Designing an antibody against an archaeal zinc ribbon protein

The target was a PF0610-like, rubredoxin-like zinc beta-ribbon protein from Archaea, possibly a single domain of it: MTRCRDIIELLSKQAMTLRELAEWFHADTKELLIDLEHISQIIKPGKLVMDPSVCRTCGYVFKDRENRRRPSKCPKCKAEKVSEPVFSIEI

The starting binder was an antibody Fv: VH: EVQLVESGGGLVQPGGSLRLSCAASGFTFSKSYIHWVRQAPGKGLEWVAYIEPAKDKKYYADSVKGRFTISADTSKNTAYLQMNSLRAEDTAVYYCARSRARRNRILPYLDYWGQGTLVTVSS VL: DIQMTQSPSSLSASVGDRVTITCRASQSIDVDLAWYQQKPGKAPKLLIYSAAVLRSGVPSRFSGSRSGTDFTLTISSLQPEDFATYYCQQGYSEKGWTFGQGTKVEIK

This is the structural model for those sequences.
């Protein structure tokens, strides 16, 4: 749980992608998704906020499950200009 | 909770000066961008300026460039708008608002706003 | 600088109506478009960012979309609390953000 405390502190100060968190902690993105899920269940006061992926071409907003797969292609218009999901904590 | 509170508005004559303050709380001030947005009576919103407090990086709308100066004091969690050479068209409610940062770039939306402070420039 | 042309300037609608507001950018702004609601005497409130992402706590009757440089805000079933003025805003240019001129939604 030490990493979860460090994630909470970091995301309280800045918004980060899953890839950026992985670089910061030298951890697998799959492990970090588990940590983020845990944080979302236990954090109080405050909440974990995810800014979802958006297709830069048509504006399609990716669903929660699609975001966990790090989407790279829009299912609506097929464009490969997709933003990464961004995580933060709001108190 | 995130809060932004403006102060310093009032009545001033053309050519005069006024300094607005935006007191911030509930977030990491140095890791955010603070904006001023104004609204003339009965008119729409006009973006005025923003600052990244930690880096003293500033941008201004052309309508105020050279007359207004945005600044920040990170020790007081407060941003300022120094308004000089005021004109009648500067009459407006002035809002401060926050945008967040990611990897040292500004996020392109204003998620929290203050209540506004009225500036009237009139003889 | 990037001009945001919002239409219509005003509209009258009844509770339950579907309302659509359009904002056109003078050049590509990617998805760096936000929508705000403002009621008289109050500060604007963020509704939608990144063209289509609802802010937490915003009712699902609000939605946004992009087609090229055209952006839309839709209210699927207008409620009494939705009578307000709506603004779009581009944040694509670091050297100058701009708002549309606003759309006033009034009771018919």
């Amino acid at each position: 749980m030490t990493r979860c405390r460090d994630i909470i502190e970091l995301l309280s100060k800045q918004a980060m992608t899953l890839r950026e968190l992985a670089e910061w902690f030298h951890a697998d993105t799959k492990e970090l998704l588990i940590d983020l899920e845990h944080i979302s269940q236990i954090i109080k006061p405050g909440k974990l906020v995810m800014d979802p992926s958006v297709c830069r071409t048509c504006g399609y907003v990716f669903k929660d499950r699609e975001n966990r797969r790090r989407p790279s292609k829009c299912p609506k218009c097929k464009a490969e200009k997709v933003s990464e999901p961004v995580f933060s904590i709001e108190i | 909770e995130v809060q932004l509170v403006e102060s310093g508005g009032g009545l001033v004559q053309p050519g005069g000066s006024l300094r607005l303050s935006c007191a911030a709380s509930g977030f990491t001030f140095s890791k955010s961008y603070i904006h001023w947005v104004r609204q003339a009576p009965g008119k729409g919103l006009e973006w005025v300026a923003y600052i990244e407090p930690a880096k003293d990086k500033k941008y201004y709308a052309d309508s105020v460039k050279g007359r207004f100066t945005i600044s920040a004091d990170t020790s007081k969690n407060t941003a300022y708008l120094q308004m000089n050479s005021l004109r009648a068209e500067d009459t407006a409610v002035y809002y401060c608002a926050r945008s967040r940062a990611r990897r040292n770039r500004i996020l392109p939306y204003l998620d929290y706003w203050g209540q506004g402070t009225l500036v009237t420039v009139s003889s | 600088d990037i001009q945001m042309t919002q239409s219509p300037s005003s509209l009258s609608a009844s509770v339950g109506d579907r309302v659509t507001i359009t904002c056109r950018a003078s050049q590509s702004i990617d998805v760096d478009l936000a929508w705000y609601q403002q009621k008289p005497g109050k500060a604007p409130k963020l509704l939608i960012y990144s063209a289509a992402v609802l802010r937490s706590g915003v009712p699902s009757r609000f939605s946004g979309s992009r087609s090229g440089t055209d952006f839309t805000l839709t209210i699927s079933s207008l409620q009494p609390e939705d009578f307000a003025t709506y603004y779009c805003q581009q944040g694509y240019s670091e050297k100058g953000w701009t708002f549309g001129q606003g759309t006033k939604v009034e009771i018919k």

The site ran from a helical region of the target, around K13 and E20, across strands carrying D51 and E90, to a loop containing R56. Heavy-chain CDR-H3 formed salt bridges through R100 to target D51 and E90, and through R102 and R103 to target E20. Light-chain Y49 lay against target D51, while light-chain D30, V31 and R66 gathered around target R56. Residues are numbered sequentially along each chain, not by an antibody convention.

Nothing was tested at the bench, so every structure and every effect on binding is a prediction. Each candidate was built on the best design so far, the incumbent, and compared with it.

The first candidate, heavy-chain A101G/Y109R, came out ahead in the prediction and became the incumbent. Position 109 exchanged a hydrogen bond to target D51 for a salt bridge. Where alanine had only grazed target A15, glycine made a backbone-to-backbone hydrogen bond with it, perhaps because the loop could bend more freely. Heavy-chain R100 also gave up its salt bridge to D51 and gained hydrogen bonds to the backbone of target L11 and S12. The gain belonged to the pair, since neither substitution was tried alone.

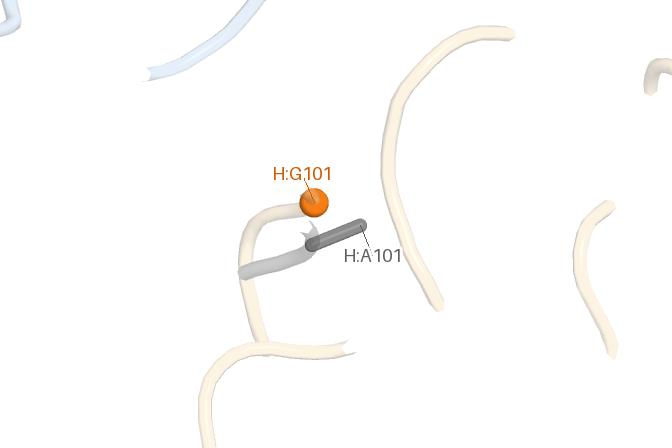
Heavy-chain A101G, with the old side chain gray and the new one orange; target residues, blue in the close-ups, are too distant to be drawn here. Here and below, any dashes link polar atoms that lie close in one sampled model; the text counts only contacts that most of the models share.

With heavy-chain K31Q/R100A, predicted affinity fell sharply. K31, in CDR-H1, had rested against target K13, and R100 had hydrogen-bonded to the backbone of target L11, S12 and I89. The candidate could not be placed reliably on the target. Alanine has neither the reach nor the donors to replace arginine, which made R100A the likelier cause.

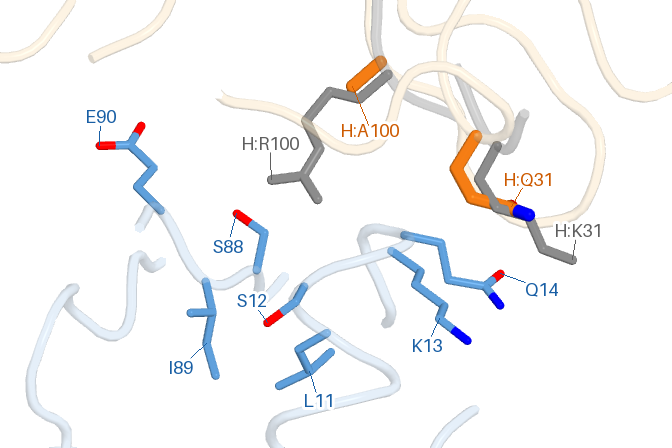
Heavy-chain K31Q/R100A with target L11, S12, K13 and I89.

Light-chain Y49A made the modelled interaction much weaker, and the binding mode became uncertain. This framework tyrosine had both covered target D51 and hydrogen-bonded to it. Alanine offers no ring and no hydroxyl, and as the only substitution here it accounted for the loss.

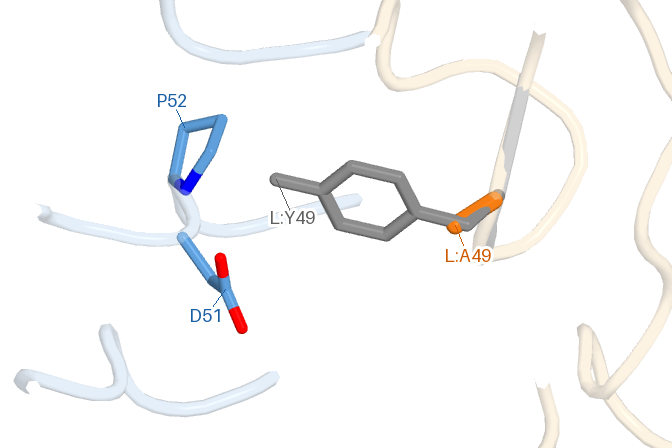
Light-chain Y49A, laid onto the incumbent's pose, with target D51 and P52.

The modelled interface deteriorated with heavy-chain R109S and light-chain V53L. Serine could not reproduce the salt bridge from R109 to target D51, and leucine put a longer side chain where valine, in CDR-L2, had fitted against target P52 and V61. Without a dependable model of the complex, lost charge and altered shape could not be told apart.

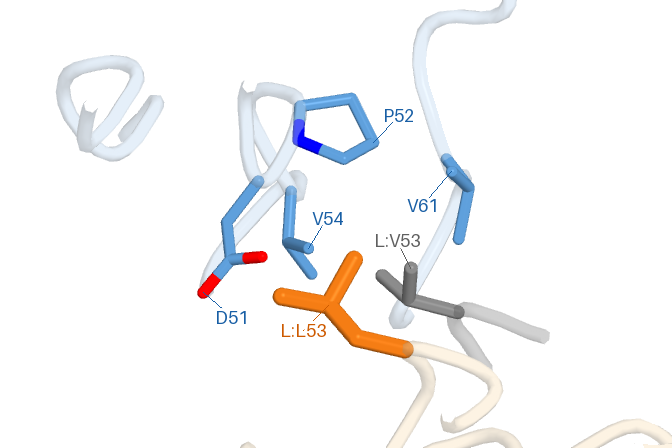
Light-chain V53L with target P52, V54 and V61.

Next, heavy-chain R103K and light-chain S56L came out behind in the prediction. Arginine had formed salt bridges with target E20 and E23, despite lying near the like charge of R19, whereas lysine held only E20. In CDR-L2, leucine leaned on target K47 in place of serine's hydrogen bond. Both positions lost a polar contact, and either could have mattered.

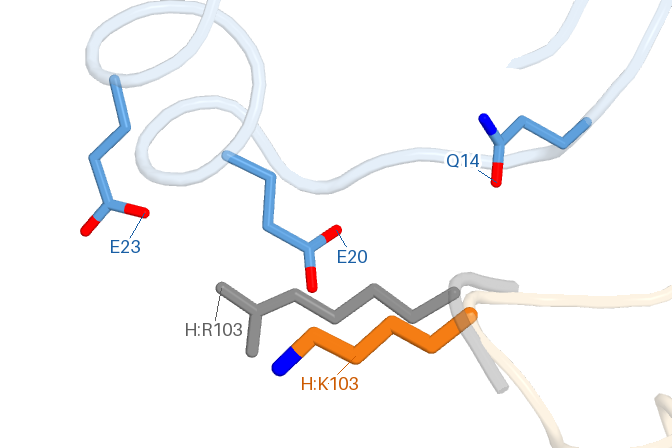
Heavy-chain R103K with target Q14, E20 and E23.

Heavy-chain Y112D with light-chain V53I brought a steep fall in predicted affinity and left no trustworthy placement. Y112 had only brushed target E90, but an aspartate there might have been repelled by it. Isoleucine added bulk where valine had met target P52 and V61, and crowding was another possible cause.

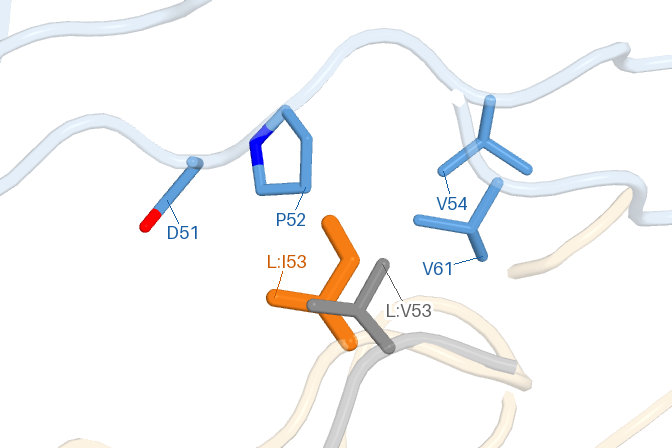
Light-chain V53I with target P52, V54 and V61.

For heavy-chain T28I and light-chain S50Q, the modelled interaction was about as strong as before, and the incumbent stayed. Isoleucine sat against target K13 just as threonine had, while glutamine made fuller contact with target V54 than serine. Touching more of the target did not in itself bring a predicted gain.

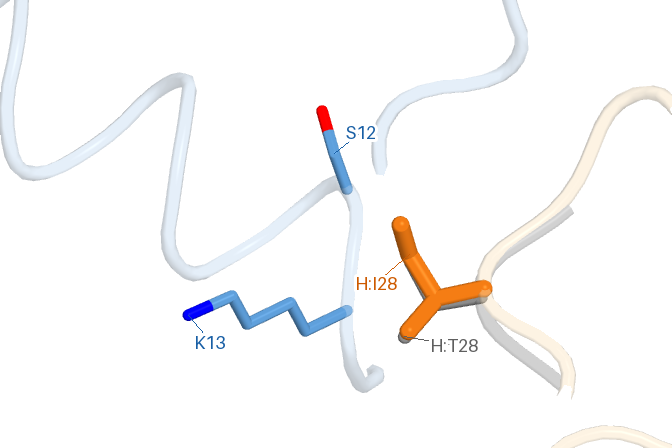
Heavy-chain T28I with target S12 and K13.

Heavy-chain R102F and light-chain S56Q weakened the modelled interaction. Phenylalanine kept arginine's contacts with target A15 and V86 and added M16 and T17, but gave up the salt bridge to E20. Glutamine preserved the hydrogen bond to target K47. Elsewhere, heavy-chain R100 lost its bonds to the backbone of target L11 and S12, and heavy-chain T28 left K13. The new ring contacts apparently did not make up for these losses.

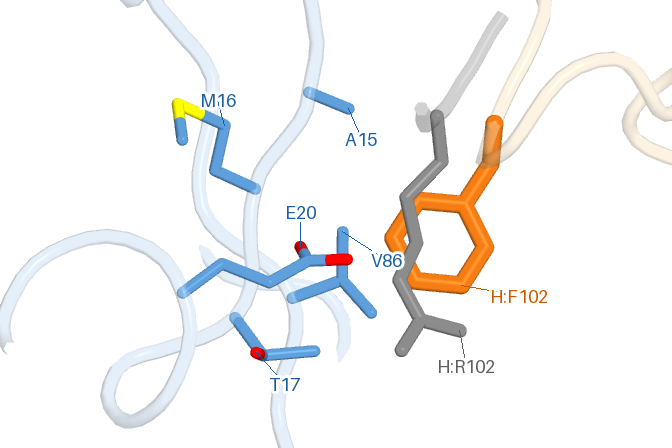
Heavy-chain R102F with target A15, M16, T17, E20 and V86.

The candidate with heavy-chain R100H/R109H came out far behind in the prediction, with its position on the target unresolved. Histidine is shorter than arginine and mostly uncharged at neutral pH. It was probably a poor stand-in both for R100's bonds to the target backbone and for R109's salt bridge to target D51.

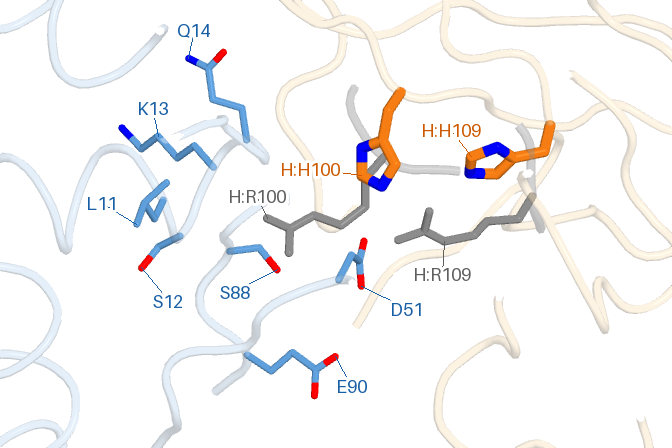
Heavy-chain R100H/R109H with target L11, S12, D51 and E90.

Predicted affinity dropped heavily with heavy-chain R103E and light-chain V31E. The first substitution put a negative charge where arginine had paired with target E20 and E23. The second replaced a valine that had lain along target R56, next to the already acidic light-chain D30. Repulsion at position 103 was a plausible explanation, though no reliable structure emerged to support it.

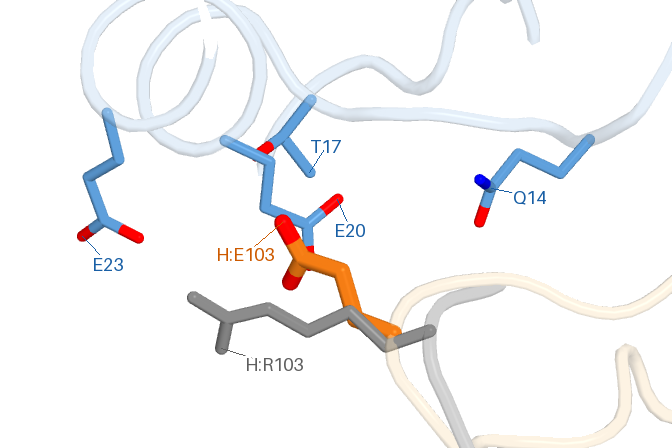
Heavy-chain R103E, laid onto the incumbent's pose, with target E20 and E23.

Under heavy-chain R100L/L107Y, the modelled interface deteriorated severely, and the antibody found no convincing placement. A leucine side chain cannot hydrogen-bond to the backbone of target L11, S12 or I89. Tyrosine, meanwhile, added bulk at a position that had only skimmed target A15. Alanine, histidine and leucine at position 100 had now all accompanied large losses, each alongside a second substitution.

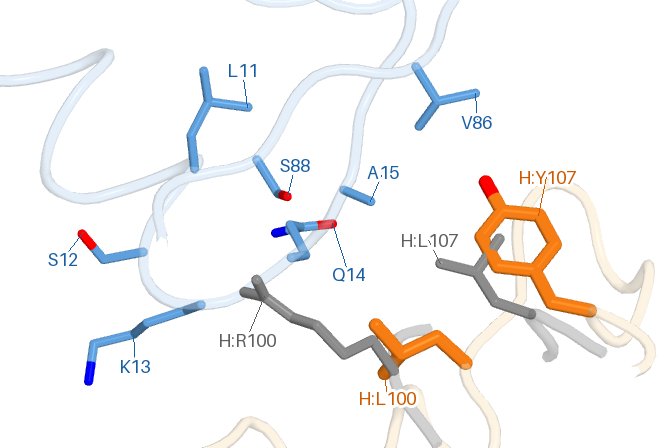
Heavy-chain R100L/L107Y with target L11, S12, A15 and V86.

Heavy-chain Y112H and light-chain Y49K left the modelled interaction far weaker and its geometry in doubt. Y112 had made only marginal contact with target E90, so suspicion fell on position 49. Lysine could in principle pair with target D51, but it lacks the flat ring that had lain against it. Together with Y49A, this suggested that shape mattered here.

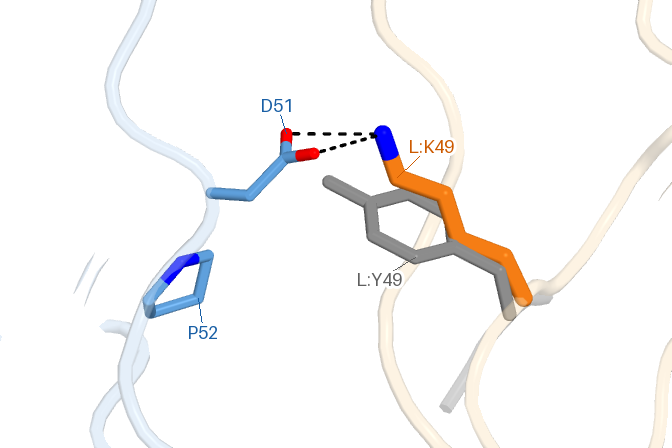
Light-chain Y49K with target D51 and P52.

Heavy-chain K31Y raised predicted affinity substantially and became the incumbent. Both lysine and tyrosine rested against target K13, so the contacts alone did not explain the size of the gain. Tyrosine probably helped by removing a positive charge beside K13 and offering a ring to its hydrocarbon stem. The earlier K31Q had also removed that charge, but R100A could have masked any benefit. Light-chain S56 lost its hydrogen bond to target K47, which suggested that this bond was dispensable.

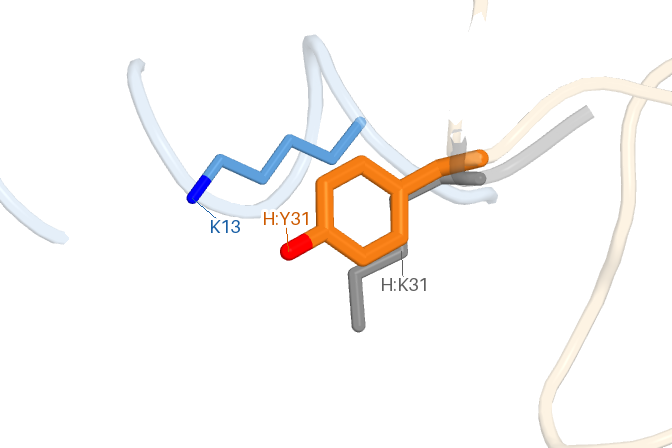
Heavy-chain K31Y with target K13.

With heavy-chain R103Y and light-chain A51V, the modelled interface improved, and both substitutions were carried forward. Tyrosine gave up the salt bridges to target E20 and E23 and ended the like-charge encounter with R19. It settled against target Q14, M16, E20 and W24, and its backbone hydrogen-bonded to that of A15. Heavy-chain L107 also closed onto A15. Valine merely grazed target G59, where alanine had made no lasting contact. The ring's fit against methionine and tryptophan seemed the likelier source of the gain, though it was not isolated.

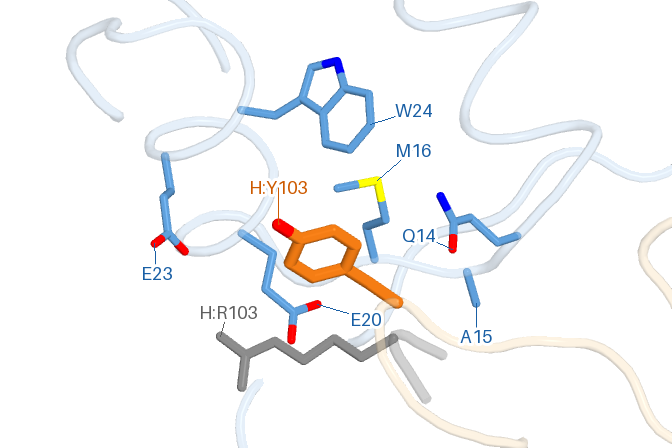
Heavy-chain R103Y with target Q14, A15, M16, E20 and W24.

Predicted affinity fell with heavy-chain Y103F and light-chain K95S. Phenylalanine kept the backbone bond to target A15 and the contacts with M16, E20 and W24, but no longer lay against Q14. Position 95, in CDR-L3, had no lasting contact with the target in either form. That pointed to the missing hydroxyl, without excluding an indirect effect of serine.

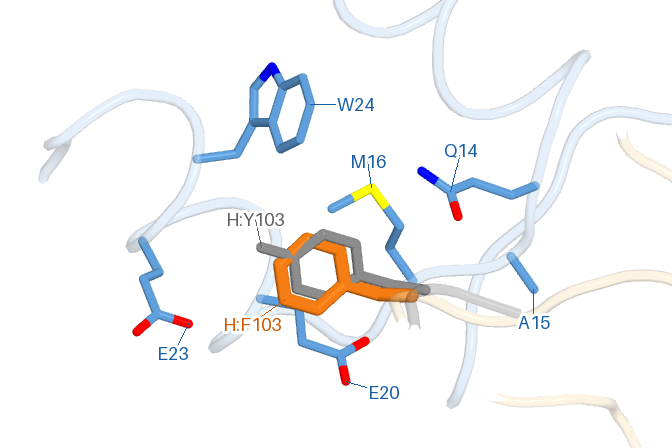
Heavy-chain Y103F with target Q14, M16, E20 and W24.

Heavy-chain N104D and light-chain Y49N came out behind in the prediction. Asparagine 104 had lightly touched target Q14, whereas aspartate brought a negative charge close to E20. At position 49, asparagine lost the hydrogen bond to target D51 and scarcely reached it. Both changes looked unfavorable, and a new bond from the heavy-chain Y103 backbone to Q14 did not compensate.

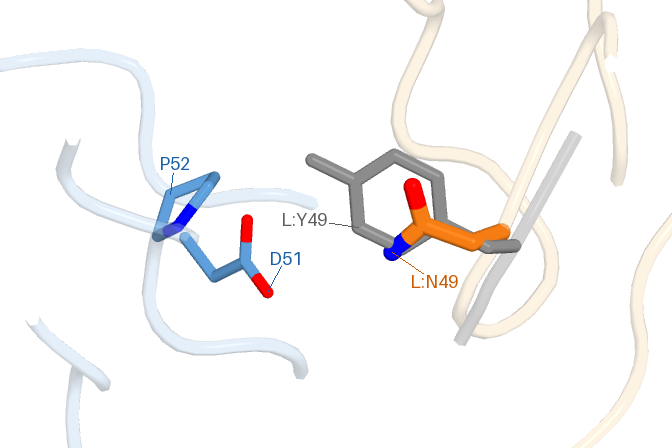
Light-chain Y49N with target D51 and P52.

The modelled interaction got weaker with heavy-chain Y103F and light-chain D32Y. Phenylalanine again met target M16, E20 and W24 but stopped lying against Q14, although its backbone now hydrogen-bonded to Q14 as well as A15. Position 32, in CDR-L1, made no consistent contact before or after. Y103F had thus lost ground with two different partners, neither steadily touching the target, which strengthened the inference that tyrosine's hydroxyl was useful.

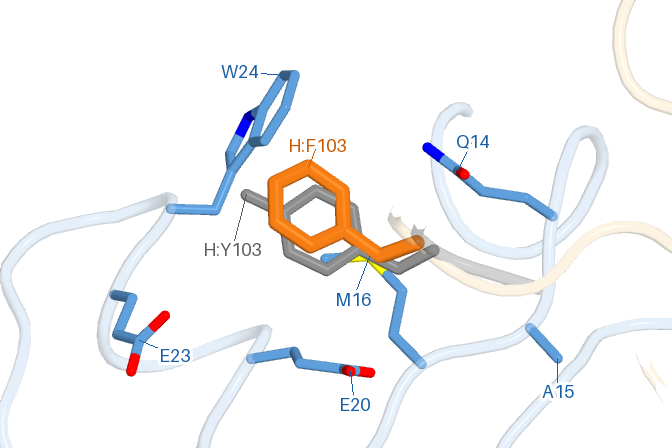
Heavy-chain Y103F with target Q14, A15, M16, E20 and W24.

The best design carried heavy-chain K31Y/A101G/R103Y/Y109R and light-chain A51V. It came out far ahead of the start in the prediction, with a confidently modelled interface.

Its sequence was: VH: EVQLVESGGGLVQPGGSLRLSCAASGFTFSYSYIHWVRQAPGKGLEWVAYIEPAKDKKYYADSVKGRFTISADTSKNTAYLQMNSLRAEDTAVYYCARSRGRYNRILPRLDYWGQGTLVTVSS VL: DIQMTQSPSSLSASVGDRVTITCRASQSIDVDLAWYQQKPGKAPKLLIYSVAVLRSGVPSRFSGSRSGTDFTLTISSLQPEDFATYYCQQGYSEKGWTFGQGTKVEIK

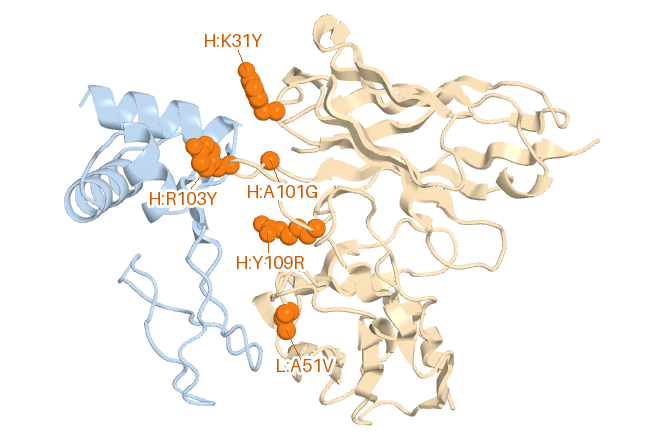
The final complex, with the target pale blue, the binder pale orange and the side chains that differ from the start as orange spheres.

For this target, the predictions favored arginines at particular places in heavy-chain CDR-H3: R100 to reach the backbone of target L11, S12 and I89, R102 to pair with E20, and R109 to pair with D51. Heavy-chain G101 and L107 met target A15. They also favored tyrosines, with heavy-chain Y31 against target K13, heavy-chain Y103 across Q14, M16, E20 and W24, and light-chain Y49 on D51. Only Y31 and Y49 were supported by single substitutions. Light-chain V53 supplied a compact nonpolar contact with target P52 and V61, while light-chain D30, V31 and R66 held the R56 loop throughout the successive incumbents' lineage without being tested individually.

The predictions argued against shortening or neutralizing those arginines, removing the ring at light-chain 49, or dropping the hydroxyl at heavy-chain 103. With less certainty, they also disfavored enlarging light-chain V53 and placing acidic side chains near target E20, E23 or E90. A positive charge was not always the best partner for this acidic surface: beside target M16 and W24, the best modelled design used a tyrosine instead.